Target, a DUF4440 domain-containing protein from Pseudomonas: MSMQMKARIRELEARLHQREVQLDESILRALLAEGFVEFGASGQVWTKTDVITGLQNEAFVARTIHDFELRELAADIVLATYRCGSSSADGVVSFSLRSSIWRKHLDDWQMVFHQGTKIPSLL

Starting nanobody (VHH): QVQLQESGGGLVQAGGSLRLSCAASGTTGIIEEMGWYRQAPGKEREFVAAIKWGGGKDYADSVKGRFTISRDNAKNTVYLQMNSLKPEDTAVYYCAVDVLNLKTKMERLYWGQGTQVTVSS

In silico complex, binder last:
């Protein structure tokens, strides 16, 4: 897997945290695979439709990515892991471990799975 | 902790040359790939060139034939020789280093702080 593809996956992960992307249903549908599932950090399970609807109706949470790492599990399948800081508009801060599975479809990457696990601090 | 020391940037007239260097230290894994990205004002960061441990090279189309990437594996240092510079090459150039963790098999991409290259007409 090339450096360019690793940098691309990091970029795509960061894009999903941007408010402009979260409000754009067409971009979200392109980035999330048809069978996408998320295990949320609060213990909820979200489908692709649930995530798209939720992001458009919920208050923005600013997020930071730390210790981003990748592993190619198979041809065109990548595991991404990172630590995440989350800040709500009211100043509430939380932290989580995150994992994503990305799969290349045609010339694009789509997230097929995401999981958050709450942690007490980034370190 | 991996640290990247970039050098070689500066101001140069169009048609001139510069050589960028980036030395990596503090690695606990194998440096699989080293390379350069650049970001011009108002633009997104873009790929410039990369070189693998074994010597395989890749270049952006916009720099092929003008830029040459090389690597000294003993010094963990990557070089970018930039010839026939154009005003369009003006950007902050970022070193990028991909490190394989031998225990976890995870790879991590490290970025330098960047070095300014300014090409005047």
């Amino acid at each position: 897997m090339s450096m360019q593809m690793k940098a691309r996956i990091r970029e795509l992960e960061a894009r999903l945290h941007q408010r402009e992307v979260q409000l754009d249903e067409s971009i979200l549908r392109a980035l999330l695979a048809e069978g996408f599932v998320e295990f949320g950090a609060s213990g909820q399970v979200w489908t692709k439709t649930d995530v798209i609807t939720g992001l458009q109706n919920e208050a923005f949470v600013a997020r930071t990515i730390h210790d981003f790492e990748l592993r190619e599990l198979a041809a065109d399948i990548v595991l991404a892991t990172y630590r995440c800081g989350s800040s709500s508009a009211d100043g509430v801060v939380s932290f989580s471990l995150r994992s994503s599975i990305w799969r290349k479809h045609l010339d694009d990457w789509q997230m097929v799975f995401h999981q958050g696990t709450k942690i007490p601090s980034l370190l | 902790q991996v640290q990247l020391q970039e050098s070689g940037g500066g101001l140069v007239q169009a048609g001139g040359s510069l050589r960028l260097s980036c030395a990596a230290s503090g690695t606990t894994g194998i440096i699989e790939e080293m390379g350069w990205y650049r970001q011009a004002p108002g633009k997104e960061r873009e790929f410039v060139a990369a070189i693998k441990w074994g010597g395989g090279k890749d270049y952006a189309d916009s720099v092929k034939g003008r830029f040459t990437i090389s690597r000294d594996n003993a010094k963990n240092t990557v070089y970018l020789q930039m010839n026939s510079l154009k005003p369009e090459d003006t950007a902050v150039y970022y070193c990028a280093v991909d490190v394989l963790n031998l225990k976890t098999k995870m790879e991590r991409l490290y970025w330098g702080q960047g070095t300014q290259v300014t090409v005047s007409s």

The site joined a target helix, bearing M3, Q4, K6 and A7, to a loop and strand running from D67 to R71. The nanobody met the helix with CDR1, CDR3 and framework residues, and the strand with CDR3. Both chains are numbered sequentially, without an antibody numbering scheme. All structures were predicted by computer, and each outcome reflects a computed assessment of the interface rather than a measurement. Each mutant was made from and compared with the baseline, the best design up to that point. All swaps were in the nanobody.

The first mutant, D98W, replaced a CDR3 aspartate that lay against target K6 and formed a salt bridge with it. The modelled interface deteriorated sharply. No reliable binding pose emerged, perhaps because tryptophan was too bulky for the space beside the lysine.

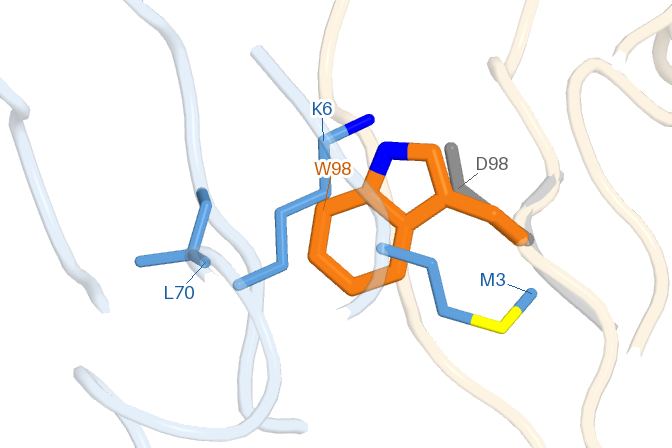
D98W overlaid on the baseline pose near M3, K6 and L70, with the old side chain gray, the new one orange and target residues blue. The close-ups each come from a single predicted structure, whose polar contacts are dashed; the description keeps to bonds found in a majority of the models.

D98F and M106D together altered that same salt-bridging aspartate and a CDR3 methionine resting on target E69, L70, R71 and T81. The mutant scored far below the baseline and could not be placed with confidence. Either a ring beside target K6 or an acid close to target E69 could have been responsible.

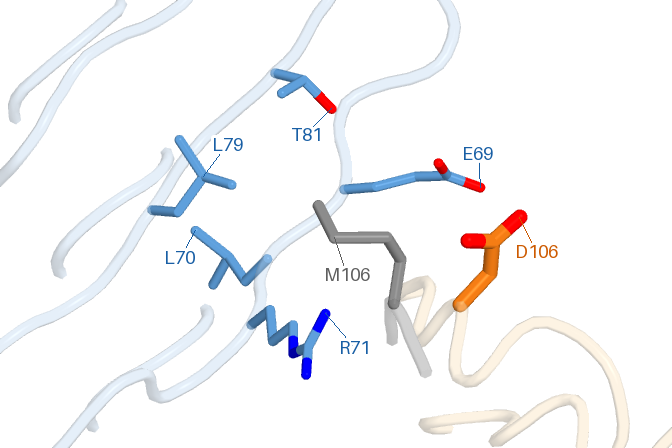
M106D superimposed on the baseline pose beside target E69, L70, R71, L79 and T81.

E33S shortened a CDR1 glutamate that leaned on target M3 and hydrogen-bonded to its backbone. This swap was predicted to diminish binding. Serine only grazed M3 and was probably too short to make the hydrogen bond. A new contact between framework Y37 and target A7 did not compensate.

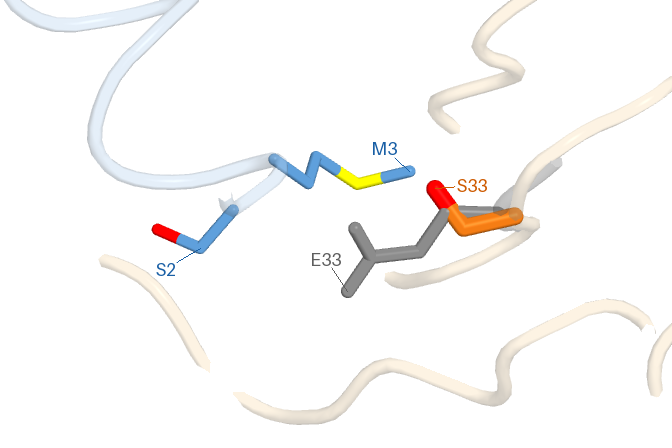
E33S beside target S2 and M3.

A50R changed a CDR2 residue with no consistent target contact, while L109G removed a CDR3 side chain covering target M3 and A7. The pair came out far behind in the prediction, without a dependable pose. Losing the leucine's nonpolar surface was a plausible cause, although the large, charged arginine may also have interfered.

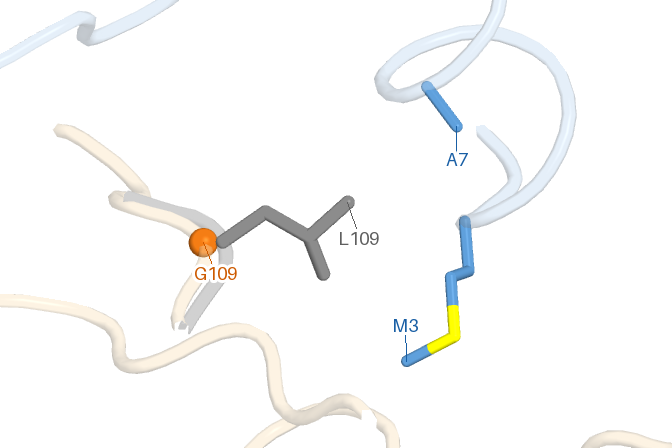
L109G laid onto the baseline pose at target M3 and A7.

The next mutant combined E33Q, at the glutamate bonded to the target M3 backbone, with K105L, at a CDR3 lysine lying against target R71. It scored well below the baseline, and its placement was uncertain. Glutamine may have been a weaker hydrogen-bond acceptor than glutamate, or leucine a poor substitute for the flexible lysine.

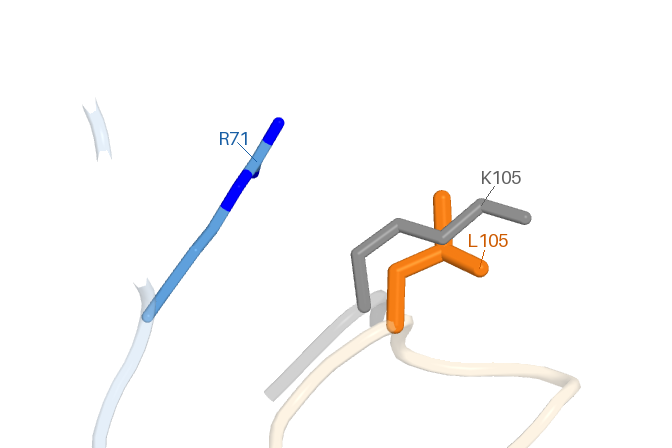
K105L overlaid on the baseline pose next to target R71.

M34P changed a CDR1 methionine that made only glancing contact with target M3. The modelled interface deteriorated greatly, leaving no trustworthy pose. Proline restricts the backbone and lacks an amide hydrogen, so it may have distorted the segment carrying the neighbouring E33.

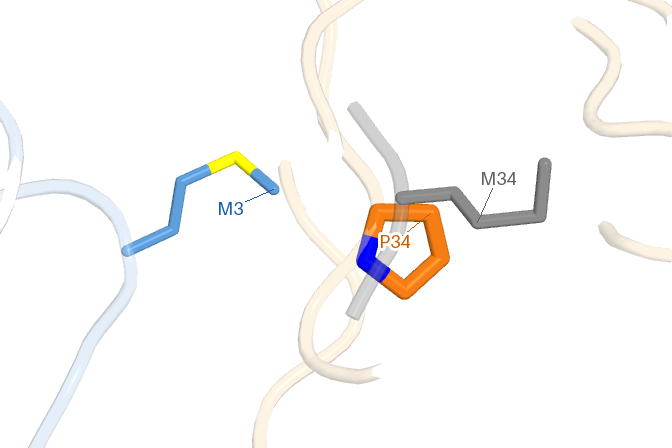
M34P superimposed on the baseline pose near target M3.

K52M replaced a CDR2 lysine that did not consistently reach the target, and L109I reshaped the leucine over target M3 and A7. Together they were predicted to diminish binding substantially, and no convincing pose was found. Both swaps were chemically modest, and the contacts offered no clear explanation.

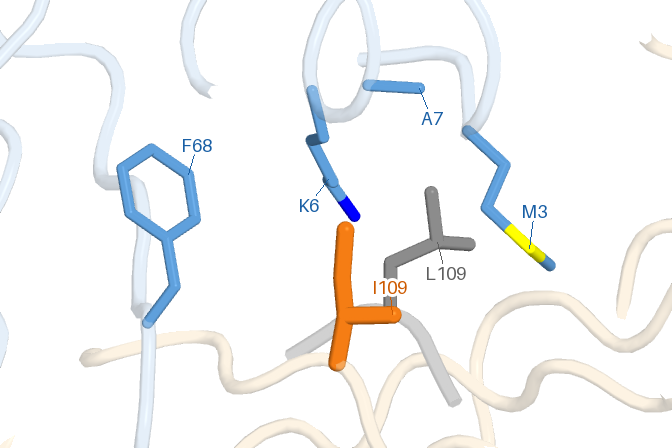
L109I among target M3, K6, A7 and F68.

L102P and M106F both lay in CDR3, where L102 had no regular target contact and M106 rested on target E69, L70, R71 and T81. The modelled interface improved, and this mutant became the baseline. F106 kept the methionine's partners and also reached target L79, while P102 stayed out of steady contact. A broad ring plausibly covered the strands more fully, but proline may also have stiffened the loop, and their contributions were not separated.

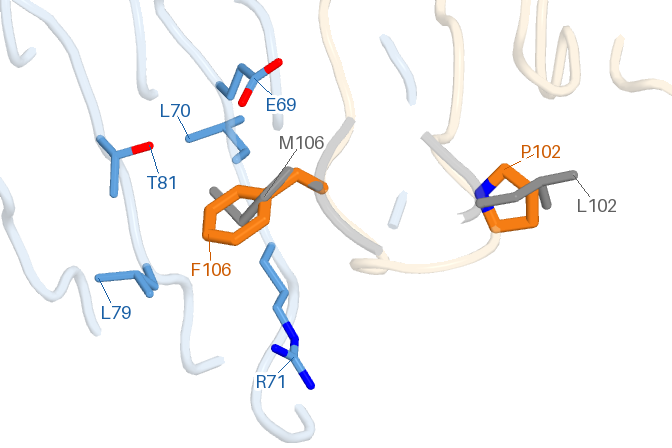
M106F and L102P, with target E69, L70, R71, L79 and T81.

D98S exchanged the aspartate salt-bridged to target K6 for a small, neutral residue. It came out ahead in the prediction and was carried forward. S98 hydrogen-bonded to K6, while nanobody Y37 gained contact with target A7 and nanobody E107 with target M1. Because E107 also formed a salt bridge with K6, serine may have eased crowding of negative charge while keeping a polar partner for the lysine.

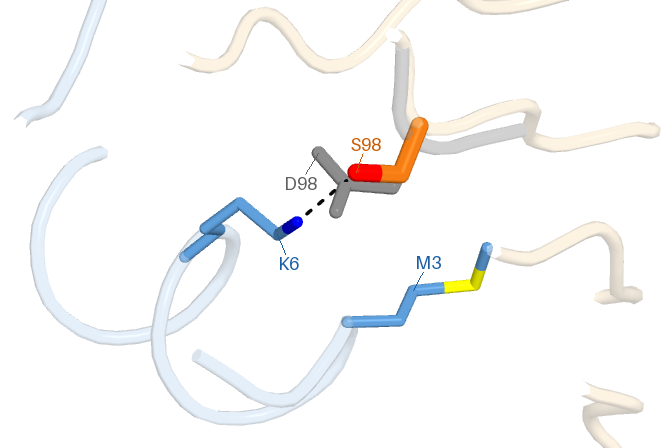
D98S beside target M3 and K6.

K105G removed the side chain lying along target R71. The mutant scored below the baseline. Glycine merely brushed target L70 and R71, suggesting that the lysine's long hydrocarbon stem had provided useful packing despite the like charges.

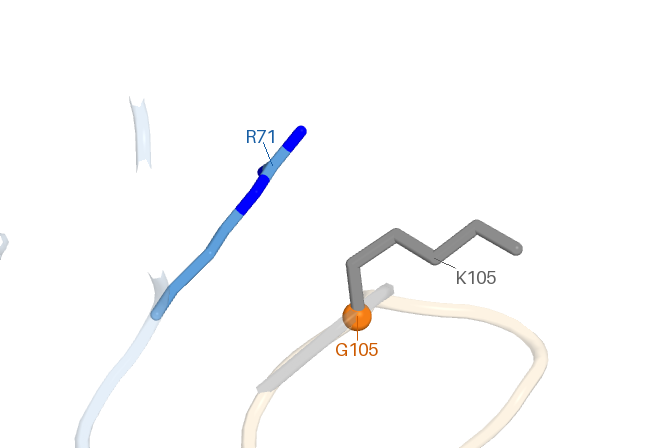
K105G next to target R71.

G35F introduced a ring at a CDR1 glycine that had scarcely touched target M3. Predicted binding diminished steeply, and the nanobody had no reliable placement. The glycine probably left room for M3, which a phenylalanine would obstruct.

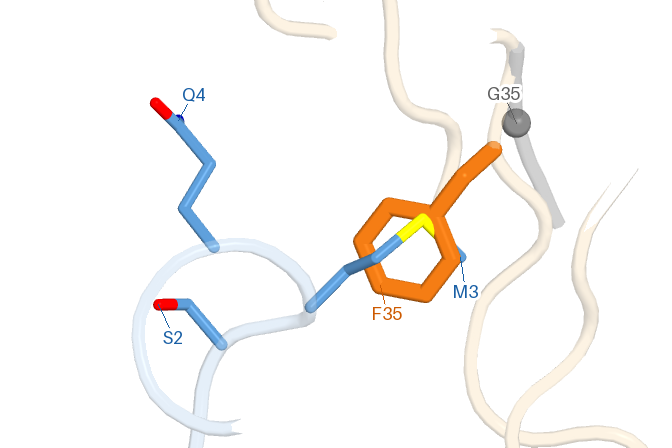
G35F laid onto the baseline pose near target S2, M3 and Q4.

T104G and K105R changed adjacent CDR3 residues, a threonine that grazed target R71 and the lysine packed against it. This mutant fell far behind in the prediction and yielded no credible pose. Glycine may have loosened the loop, or the incoming arginine may have sat poorly against the target's own.

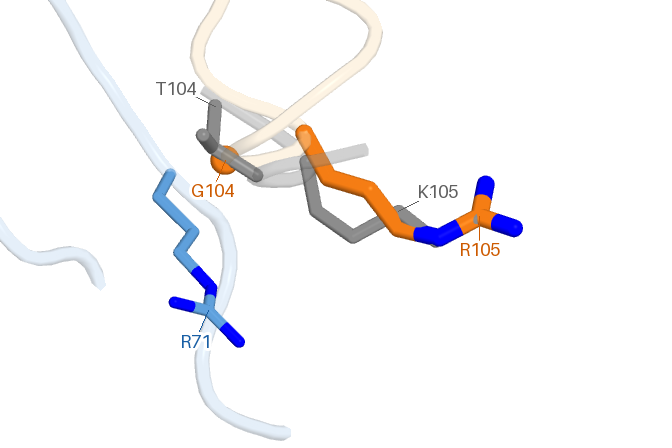
K105R and T104G beside target R71.

S98D restored aspartate where serine had hydrogen-bonded to target K6. It was paired with E107S, at the CDR3 glutamate that formed a salt bridge with K6, touched target M1 and made a backbone-to-backbone hydrogen bond with target L70. The combination was predicted to boost binding and became the baseline. D98 regained its salt bridge, and S107 hydrogen-bonded to K6 while keeping the backbone bond, although the M1 contact and that between nanobody Y37 and target A7 were lost. This design differed from the earlier L102P/M106F baseline only by E107S, so that swap accounted for the net gain over it. K6 appeared to prefer an acid and a serine at these positions to a pair of acids.

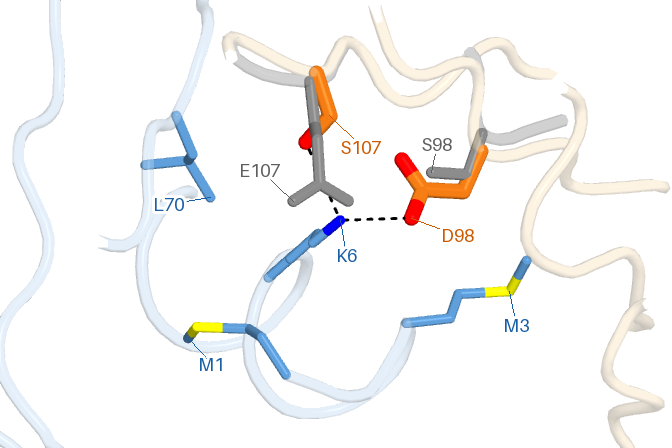
E107S and S98D, with target M1, M3, K6 and L70.

T104S trimmed the threonine at the edge of target R71, and L109Q made the residue over target M3 and A7 polar. The modelled interface deteriorated. S104 still only skimmed R71, while Q109 kept A7 but traded packing on M3 for a hydrogen bond to its backbone. Nanobody D98 and S107 gained packing against target M3 and K6, respectively. Lost nonpolar cover on M3 may have outweighed these gains, though T104S could have contributed.

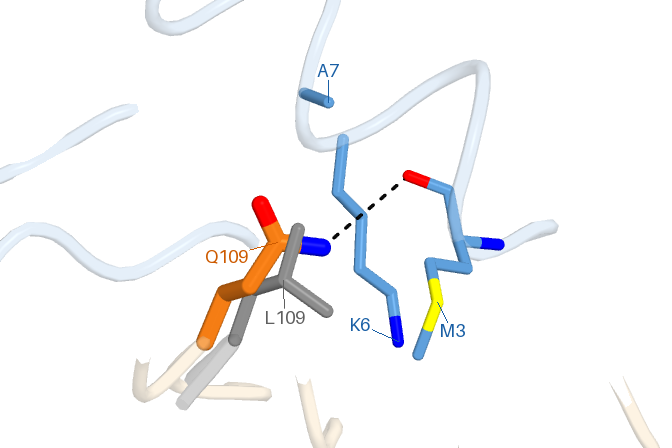
L109Q beside target M3, K6 and A7.

F106L replaced the ring spanning target E69, L70, R71, L79 and T81. The mutant scored below the baseline. Leucine held on to E69 and R71 alone, suggesting that hydrophobicity was not enough without the reach to cover the patch.

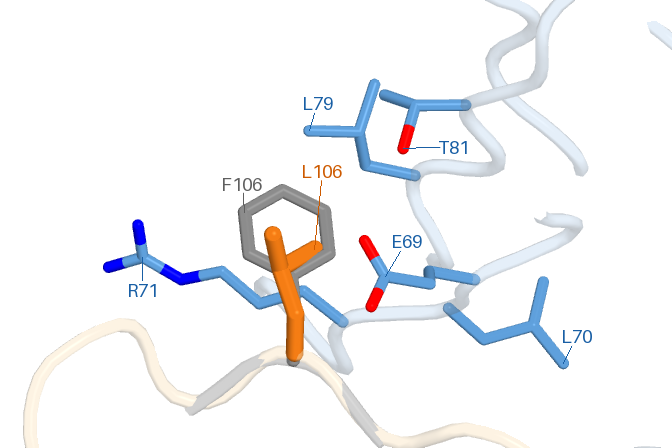
F106L against target E69, L70, R71, L79 and T81.

V97L enlarged a CDR3 valine in marginal contact with target M3, while S107F replaced the serine hydrogen-bonded to target K6. These swaps were predicted to diminish binding. L97 remained marginal, and F107 kept the backbone bond to target L70 but packed against K6 without hydrogen-bonding to it. A salt bridge from CDR1 E32 to K6 also disappeared. The ring probably deprived the lysine of polar partners, although V97L was not tested alone.

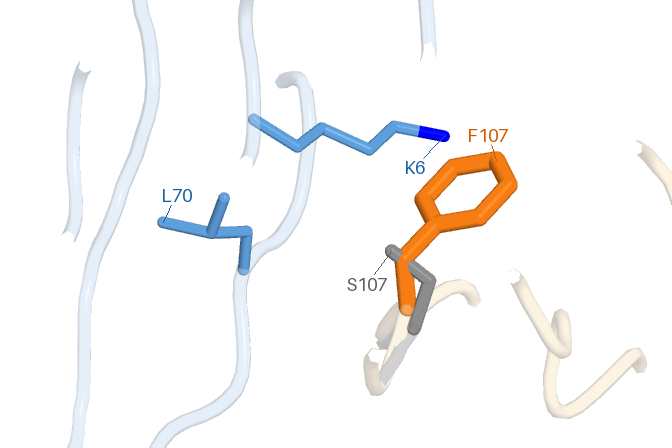
S107F beside target K6 and L70.

F106H put a smaller, more polar ring in place of the phenylalanine covering target E69, L70, R71, L79 and T81. It came out behind in the prediction. Like leucine, histidine retained only E69 and R71, so aromatic character alone seemed insufficient.

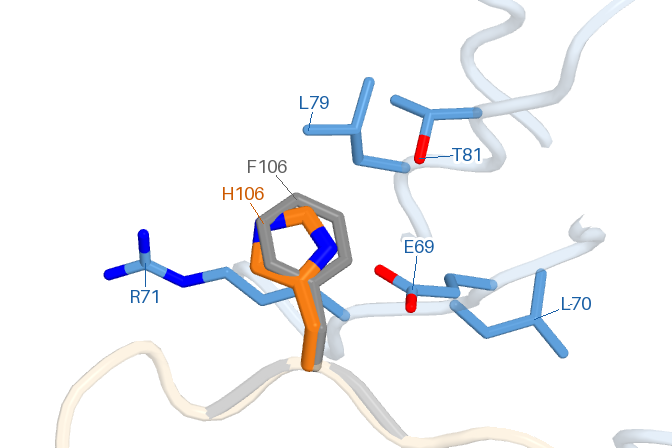
F106H against target E69, L70, R71, L79 and T81.

The best design overall carried L102P, M106F and E107S, with aspartate restored at position 98. It scored far above the starting nanobody, and its interface was predicted with confidence.

Final nanobody: QVQLQESGGGLVQAGGSLRLSCAASGTTGIIEEMGWYRQAPGKEREFVAAIKWGGGKDYADSVKGRFTISRDNAKNTVYLQMNSLKPEDTAVYYCAVDVLNPKTKFSRLYWGQGTQVTVSS

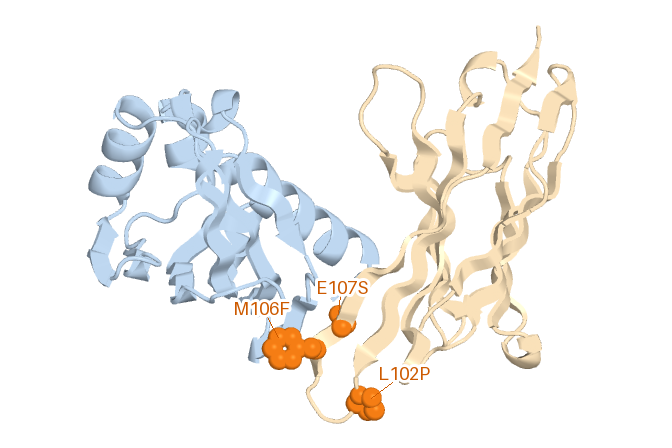
The final complex, with the target pale blue, the nanobody pale orange and side chains that differ from the start as orange spheres.

The predictions favored a large, nonpolar ring at nanobody position 106, spanning the target strands out to L79 and T81, over leucine or histidine. Beside it, K105 lay along target R71, the backbone at 107 bonded to target L70, and R108, which was never varied, formed a salt bridge with target D67. Target K6 was best served by compact polar partners, D98 and S107, with a further salt bridge from E32. Around target M3, the models preferred glutamate at 33 to reach the backbone, glycine at 35 to leave room, and leucine at 109 to cover M3 and A7, though the evidence at 109 came only from paired swaps. The predictions argued against bulky rings at 35, 98 and probably 107, proline at 34, shortened side chains at 33 or 105, and acids at both 98 and 107 together.